The starting design is a 74-residue helical minibinder that lays helices 1 and 3 against a largely helical patch of its target, a YCII-related domain-containing protein from Polyporaceae. All structures and binding outcomes here are computed, with no experiment behind them.

Target: MSQADWTPPTYKHNYFLVYIPDVPNAQRSKHHDAHIKHSLPLIQNGTIKLGGALLPQTSKTTDPDVLKNVIGSWIILRAESIEKAWETIKQDPFYTSGEVWDTEKITVTPAYTGMPEVKFD

Starting binder: SEALRYLYILYDLLEKAKQNPEKRKEYLEKIEKLLEEGEKVASPEKYPNFYRLFQFYFRSFLERYEELKKEENQ

Modelled complex:
Amino acid sequence: MSQADWTPPTYKHNYFLVYIPDVPNAQRSKHHDAHIKHSLPLIQNGTIKLGGALLPQTSKTTDPDVLKNVIGSWIILRAESIEKAWETIKQDPFYTSGEVWDTEKITVTPAYTGMPEVKFD
Amino acid sequence: SEALRYLYILYDLLEKAKQNPEKRKEYLEKIEKLLEEGEKVASPEKYPNFYRLFQFYFRSFLERYEELKKEENQ
């Protein structure tokens, strides 16, 4: 995109990049259903804008078994403030269980995307 | 969206079935009925942008539902 033709978009909402490593031996399967039930309304209403799994550095996303070795989560989260972003994160069963997300290693950072309409594949 | 609400209801019923052994057969029957109706709701042509998310969570739901049905039938 040429500099003359492009102006950064102004978004209506604040977004945050949430980086969430797992604890060792995270019990993702145990809490999976509660996590999905919690997440679906947030995805539907736009609070969770995008998200996925963190993978080891040796992983290949072309591997059909890629999700067997998940080491955390990442989320693009809509919130009115960083404090509200944290409130949302702390309600997730992966947080409240104490057995999935490493609550001491979570980072929450305001984030801006220059590529809001990216589609994979 | 209609597809994500359908998944939410399925996951909610599955959770209730797990938590309520006394009513488990009732909840599993409700899931069975919703699955029979699901073709109308979860069409790939209707929701192309959410179809892959739907497939992933729906597959995960089915695995857990089948496990619970096996336990109930023992």
């Amino acid at each position: 995109m040429s500099q003359a033709d492009w102006t950064p978009p102004t978004y209506k909402h604040n977004y945050f990049l949430v980086y969430i490593p797992d604890v060792p031996n995270a019990q993702r399967s145990k809490h999976h259903d509660a996590h999905i039930k919690h997440s679906l309304p947030l995805i539907q209403n736009g609070t969770i804008k995008l998200g996925g799994a963190l993978l080891p550095q040796t992983s290949k996303t072309t591997d059909p078994d890629v999700l067997k070795n998940v080491i955390g989560s990442w989320i693009i989260l809509r919130a009115e403030s960083i404090e509200k972003a944290w409130e949302t994160i702390k309600q997730d069963p992966f947080y409240t269980s104490g057995e999935v997300w490493d609550t001491e290693k979570i980072t929450v950072t305001p984030a801006y995307t220059g590529m809001p309409e990216v589609k994979f594949d | 969206s209609e597809a994500l609400r359908y998944l939410y209801i399925l996951y909610d019923l599955l959770e209730k079935a797990k938590q309520n052994p006394e009513k488990r057969k009732e909840y599993l029957e409700k899931i069975e009925k919703l699955l029979e109706e699901g073709e109308k709701v979860a069409s790939p042509e209707k929701y192309p942008n959410f179809y892959r998310l739907f497939q992933f969570y729906f597959r995960s739901f089915l695995e857990r539902y089948e496990e619970l049905k096996k336990e109930e039938n023992q």

On helix 1, binder L4 rests against target Q44, L7 against L40, Y8 against K37, L40 and P41, and Y11 against D33, I36 and K37. Binder D12 and E15 form salt bridges with target K37, and binder K18 with target D33. The backbone of binder S1 hydrogen-bonds to target Q44.

On helix 3, binder L53 meets target I43, F56 meets L67, and Y57 covers I36 and L40. Binder S60 hydrogen-bonds to target H32, while binder R64 reaches target S29, H32 and D33.

Each round mutates the baseline, the best binder so far.

## Round 1: L4V+L7F

Q: What happens to binding if we go with L4V+L7F?

A: Predicted binding gets much weaker. The two leucines lie against target Q44 and L40 in the baseline, but the variant cannot be placed reliably. Valine is shorter and less suited to a helix, while phenylalanine may crowd target L40. Either mutation could be responsible, and neither is kept.

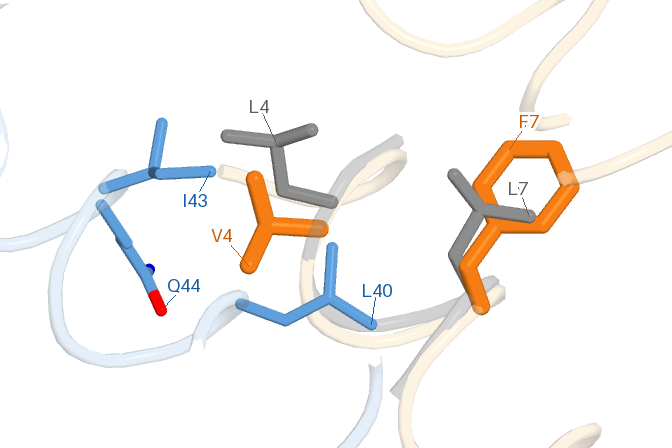
L4V+L7F beside target L40, I43 and Q44, with old side chains gray, new ones orange and target residues blue. Each close-up shows one of several predicted models, with close polar atoms joined by dashes; the discussion ignores those that don't recur across predictions.

## Round 2: L53A+F56Y

Q: How does the L53A+F56Y variant bind compared with the baseline?

A: It is predicted to bind more weakly, and is dropped. Binder L53 and F56 offer nonpolar surfaces to target I43 and L67. Alanine may fall short of I43, and tyrosine's hydroxyl may suit L67 poorly, though the variant's position is too uncertain to tell.

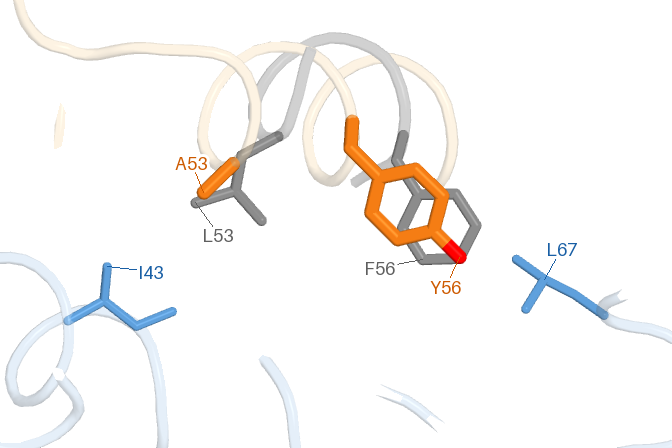
L53A+F56Y with target I43 and L67.

## Round 3: Y11K+S60L

Q: Is Y11K+S60L harmful or helpful?

A: Very harmful, by the prediction, so the baseline stands. Lysine replaces a ring spanning target D33, I36 and K37, and could be repelled by K37. Leucine cannot make serine's hydrogen bond to target H32. No dependable complex emerges to show which matters more.

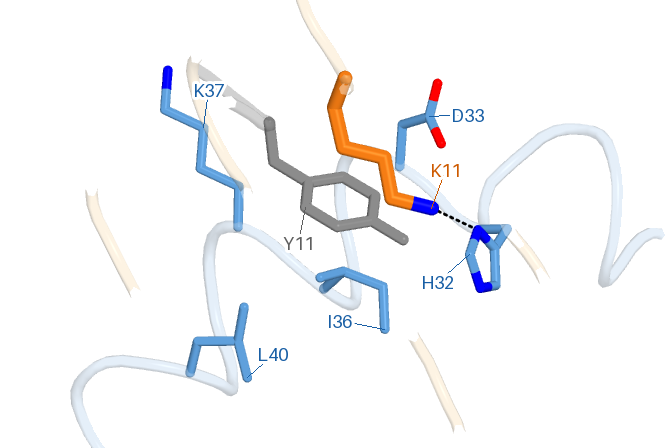
Y11K with target H32, D33, I36, K37 and L40.

## Round 4: L4Q+R52A

Q: Does the L4Q+R52A variant still hold onto the target as well as before?

A: No, its modelled hold is far weaker, with no settled placement, and it is discarded. Binder R52 on helix 3 has no lasting target contact, so suspicion falls on losing leucine's nonpolar bulk beside target Q44. An indirect effect of R52A remains possible.

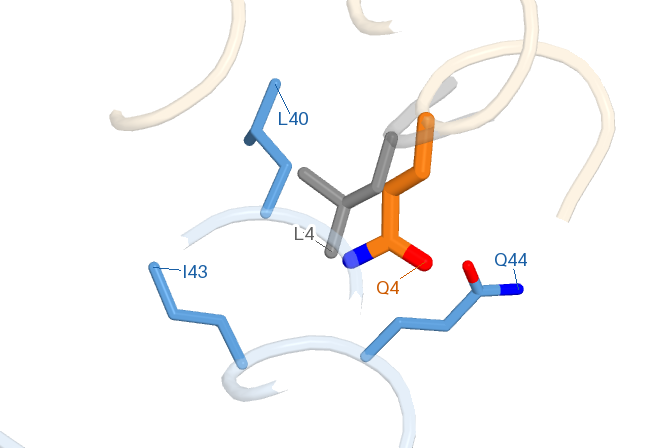
L4Q near target L40, I43 and Q44.

## Round 5: L4K+K18A

Q: I only have budget for variants that improve binding. Does L4K+K18A qualify?

A: It doesn't; predicted binding drops sharply. A flexible, charged lysine replaces the leucine against target Q44, while alanine removes a salt bridge to target D33. Helix 1 may therefore loosen at both ends, although the new contacts cannot be established.

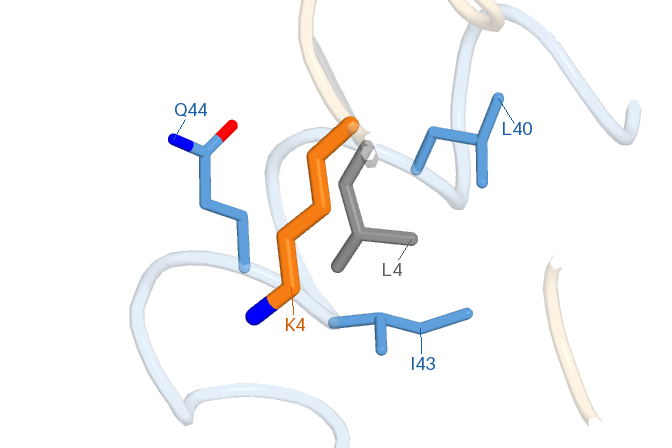
L4K near target L40, I43 and Q44.

## Round 6: L7I+K18I

Q: Is binding better after L7I+K18I, or not?

A: Not. It is computed to be much worse, leaving the binder's position unclear and the baseline unchanged. Isoleucine keeps position 7 nonpolar but branches nearer the backbone, which may spoil the fit to target L40. Losing binder K18 again removes a charge partner for target D33.

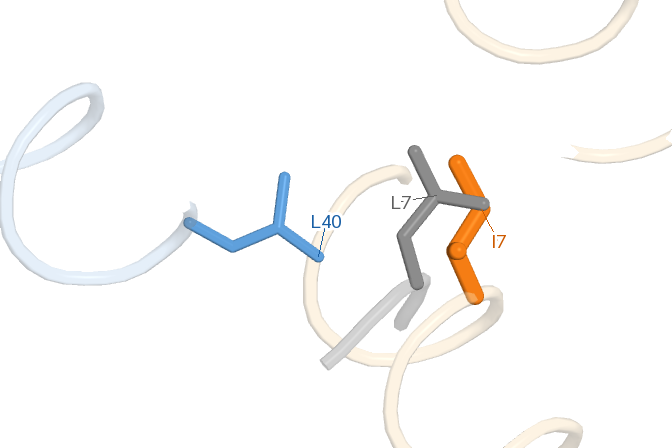
L7I beside target L40.

## Round 7: S1N+Y8T

Q: What happens to binding if we go with S1N+Y8T?

A: Binding is expected to weaken, so the pair is set aside. Binder S1 bonds to target Q44 through its backbone, as asparagine could too. The likelier cost is trading the broad ring over target K37, L40 and P41 for a small threonine, but there is no trustworthy complex to confirm this.

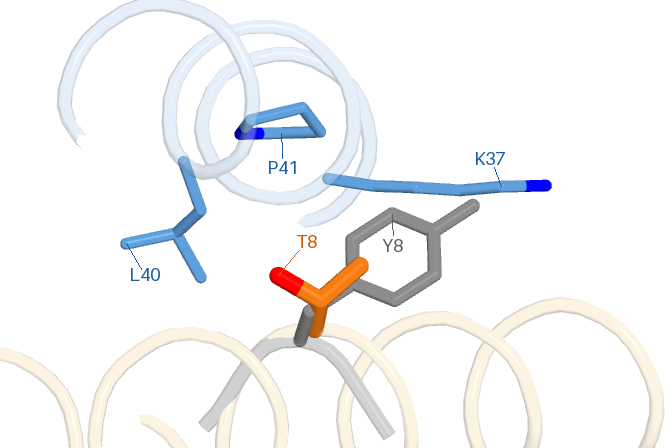
Y8T with target K37, L40 and P41.

## Round 8: F50L+R64K

Q: How does the F50L+R64K variant bind compared with the baseline?

A: It binds far more weakly in the prediction, and is not kept. Binder F50 only grazes target I43. Binder R64 lies against target H32, pairs with D33 and hydrogen-bonds to the S29 backbone. Lysine retains the charge but has different reach and bonding geometry. With the variant's placement unresolved, the smaller side chain at position 50 could equally be at fault.

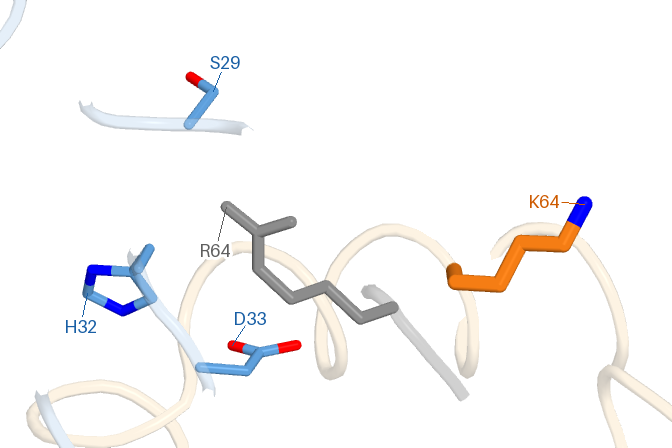
R64K with target S29, H32 and D33.

## Round 9: L35I+S60E

Q: Is L35I+S60E harmful or helpful?

A: Helpful, according to the prediction, and both mutations enter the baseline. Binder position 35, on helix 2, makes no consistent target contact before or after. Binder E60 keeps the hydrogen bond to target H32, and its carboxylate may be a better partner for histidine than serine's hydroxyl, though S60E is not tested alone. The gain comes despite binder Y8 losing contact with target L40.

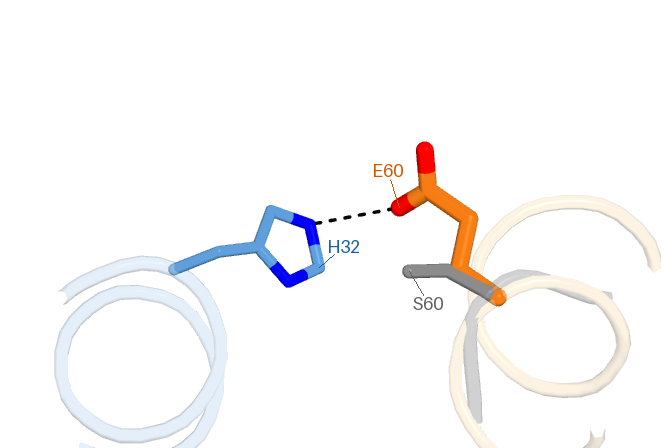
S60E beside target H32.

## Round 10: L4P+K18L

Q: Does the L4P+K18L variant still hold onto the target as well as before?

A: No, it is predicted to hold on far less well, and is dropped. Proline lacks a backbone NH and may distort the start of helix 1 near target Q44. Leucine cannot replace the salt bridge from binder K18 to target D33. Where this variant sits is uncertain.

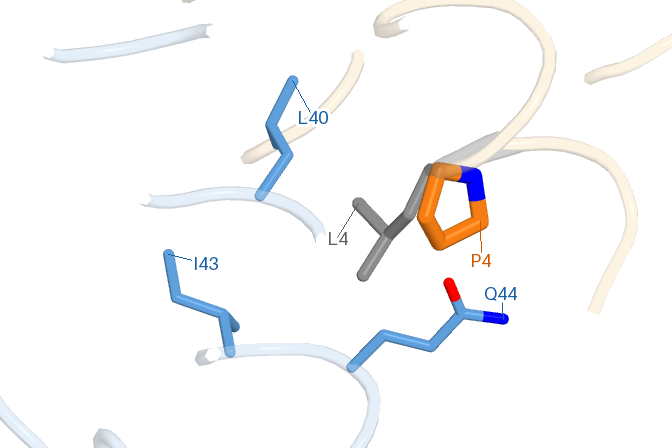
L4P near target L40, I43 and Q44.

## Round 11: Y8M+R64E

Q: My budget covers only variants that improve binding. Does Y8M+R64E qualify?

A: It doesn't; computed binding falls steeply, and no clear arrangement emerges. Methionine gives up the flat ring against target K37 and P41. Glutamate reverses the charge facing target D33 and sits one turn from binder E60, so repulsion is a plausible contributor.

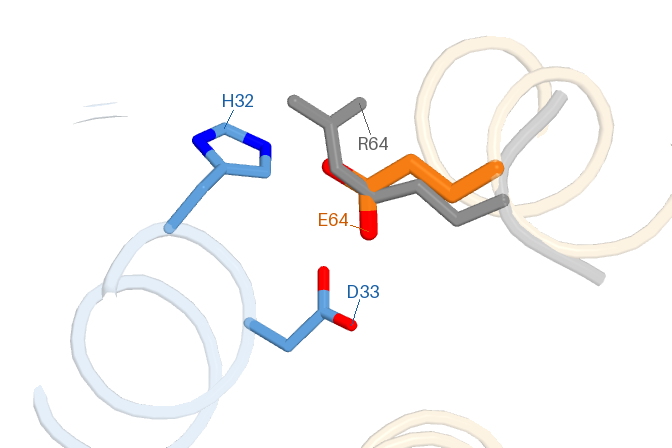
R64E with target H32 and D33.

## Round 12: N49R+R64S

Q: Is binding better after N49R+R64S, or not?

A: Better, yes, by a large predicted margin, and both mutations carry forward. Binder S64 hydrogen-bonds to target D33, replacing arginine's salt bridge and its packing against H32 and D33. Binder E15 also settles against target K37, while position 49 has no regular partner in either form.

A small polar residue at 64 may let the helices seat better, which would fit the poor results with long lysine and glutamate. Positive charge there is evidently dispensable, but the contacts do not fully explain so large a gain, and N49R may contribute.

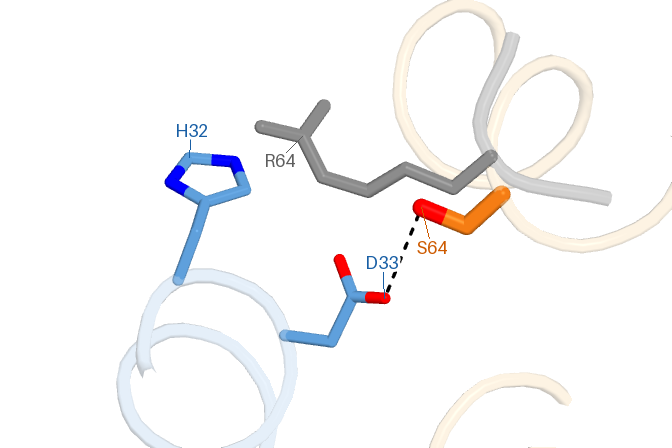
R64S with target H32 and D33.

## Round 13: L7Q+E60R

Q: What happens to binding if we go with L7Q+E60R?

A: Modelled binding gets much weaker, so the baseline stays. Binder Q7 merely brushes target L40, and binder R60 leans on target H32 without glutamate's hydrogen bond. Binder L53 also loses touch with target I43. Both poorer nonpolar packing and the missing bond probably count.

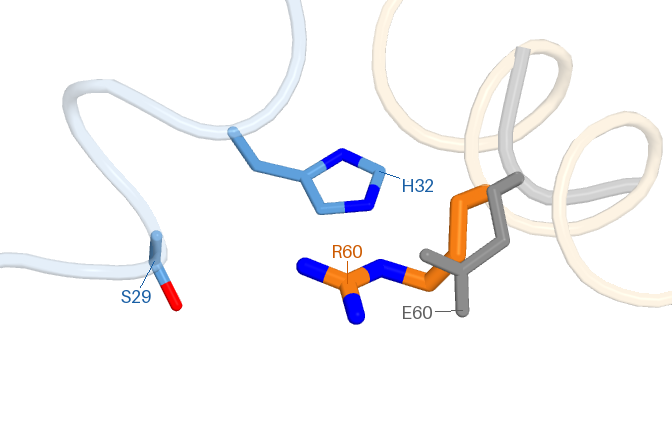
E60R with target S29 and H32.

## Round 14: L4I+Y11E

Q: How does the L4I+Y11E variant bind compared with the baseline?

A: It is expected to bind far more weakly, and is discarded. Glutamate could pair with target K37, but it removes the ring covering target I36 and brings negative charge near D33. Isoleucine also changes the shape presented to target Q44. These remain inferences, since the variant has no reliable placement.

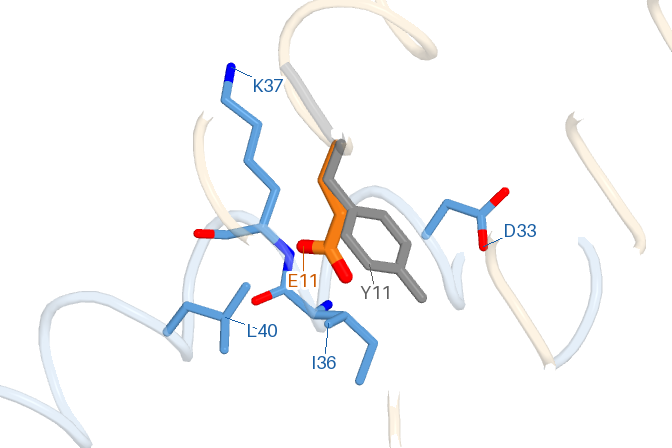
Y11E laid onto the baseline's pose, with target D33, I36, K37 and L40.

## Round 15: D12Y+Y57L

Q: Is D12Y+Y57L harmful or helpful?

A: Strongly harmful to predicted binding, and neither mutation is kept. Binder Y12 still touches target K37 but cannot form aspartate's salt bridge. Binder L57 reaches target I36 but no longer L40. Each position keeps only part of its role, suggesting that charge and reach matter beyond simply making contact.

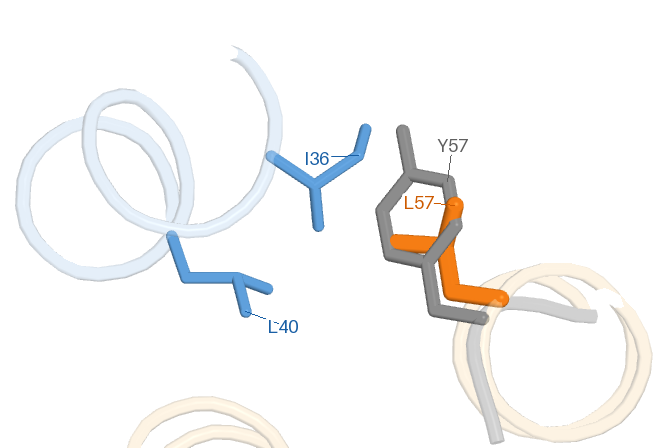
Y57L with target I36 and L40.

## Round 16: A3P+F56W

Q: Does the A3P+F56W variant still hold onto the target as well as before?

A: Yes, and it is predicted to hold even better, so both mutations join the baseline. By this stage binder F56 only skims target L67, whereas the larger tryptophan rests against it. Binder L4 also gains contact with target L40 and I43. Position 3 has no steady partner either way, but proline, often tolerated in a helix's first turn, may adjust how helix 1 sits. The credit cannot be divided.

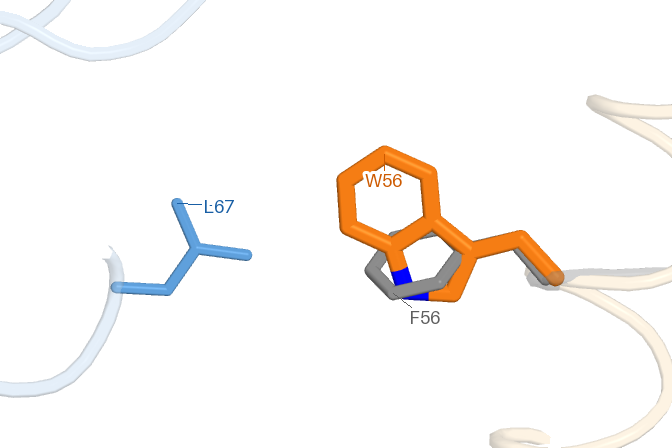
F56W beside target L67.

## The resulting design

The best design carries A3P+L35I+N49R+F56W+S60E+R64S. It has a confidently modelled interface and is predicted to bind far better than the start.

Final binder: SEPLRYLYILYDLLEKAKQNPEKRKEYLEKIEKLIEEGEKVASPEKYPRFYRLFQWYFREFLESYEELKKEENQ

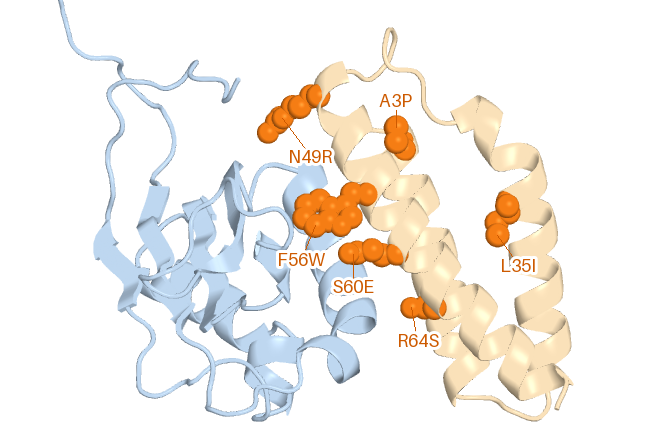
The final complex, with the target pale blue, the binder pale orange and side chains that differ from the start as orange spheres.

## What the target wants

Because the mutations come in pairs, preferences at single positions are inferred. The predictions favor broad nonpolar coverage of target I36, L40, P41, I43 and L67. That means leucines at binder positions 4, 7 and 53, tyrosines at 8, 11 and 57, phenylalanine at 50 and tryptophan at 56.

Around that patch, they favor matched polar partners: acidic binder D12 and E15 for target K37, basic K18 and small, hydrogen-bonding S64 for target D33, and an acceptor such as E60 for target H32. Binder R49 ends up near the like charge of target K49, so its presence is no evidence of a useful contact.

The predictions disfavor variants that replace binder L4 or L7, even with similar side chains, shrink the interface's aromatic residues, remove the salt bridges of helix 1, give up the hydrogen bond to target H32, or place negative charge beside target D33.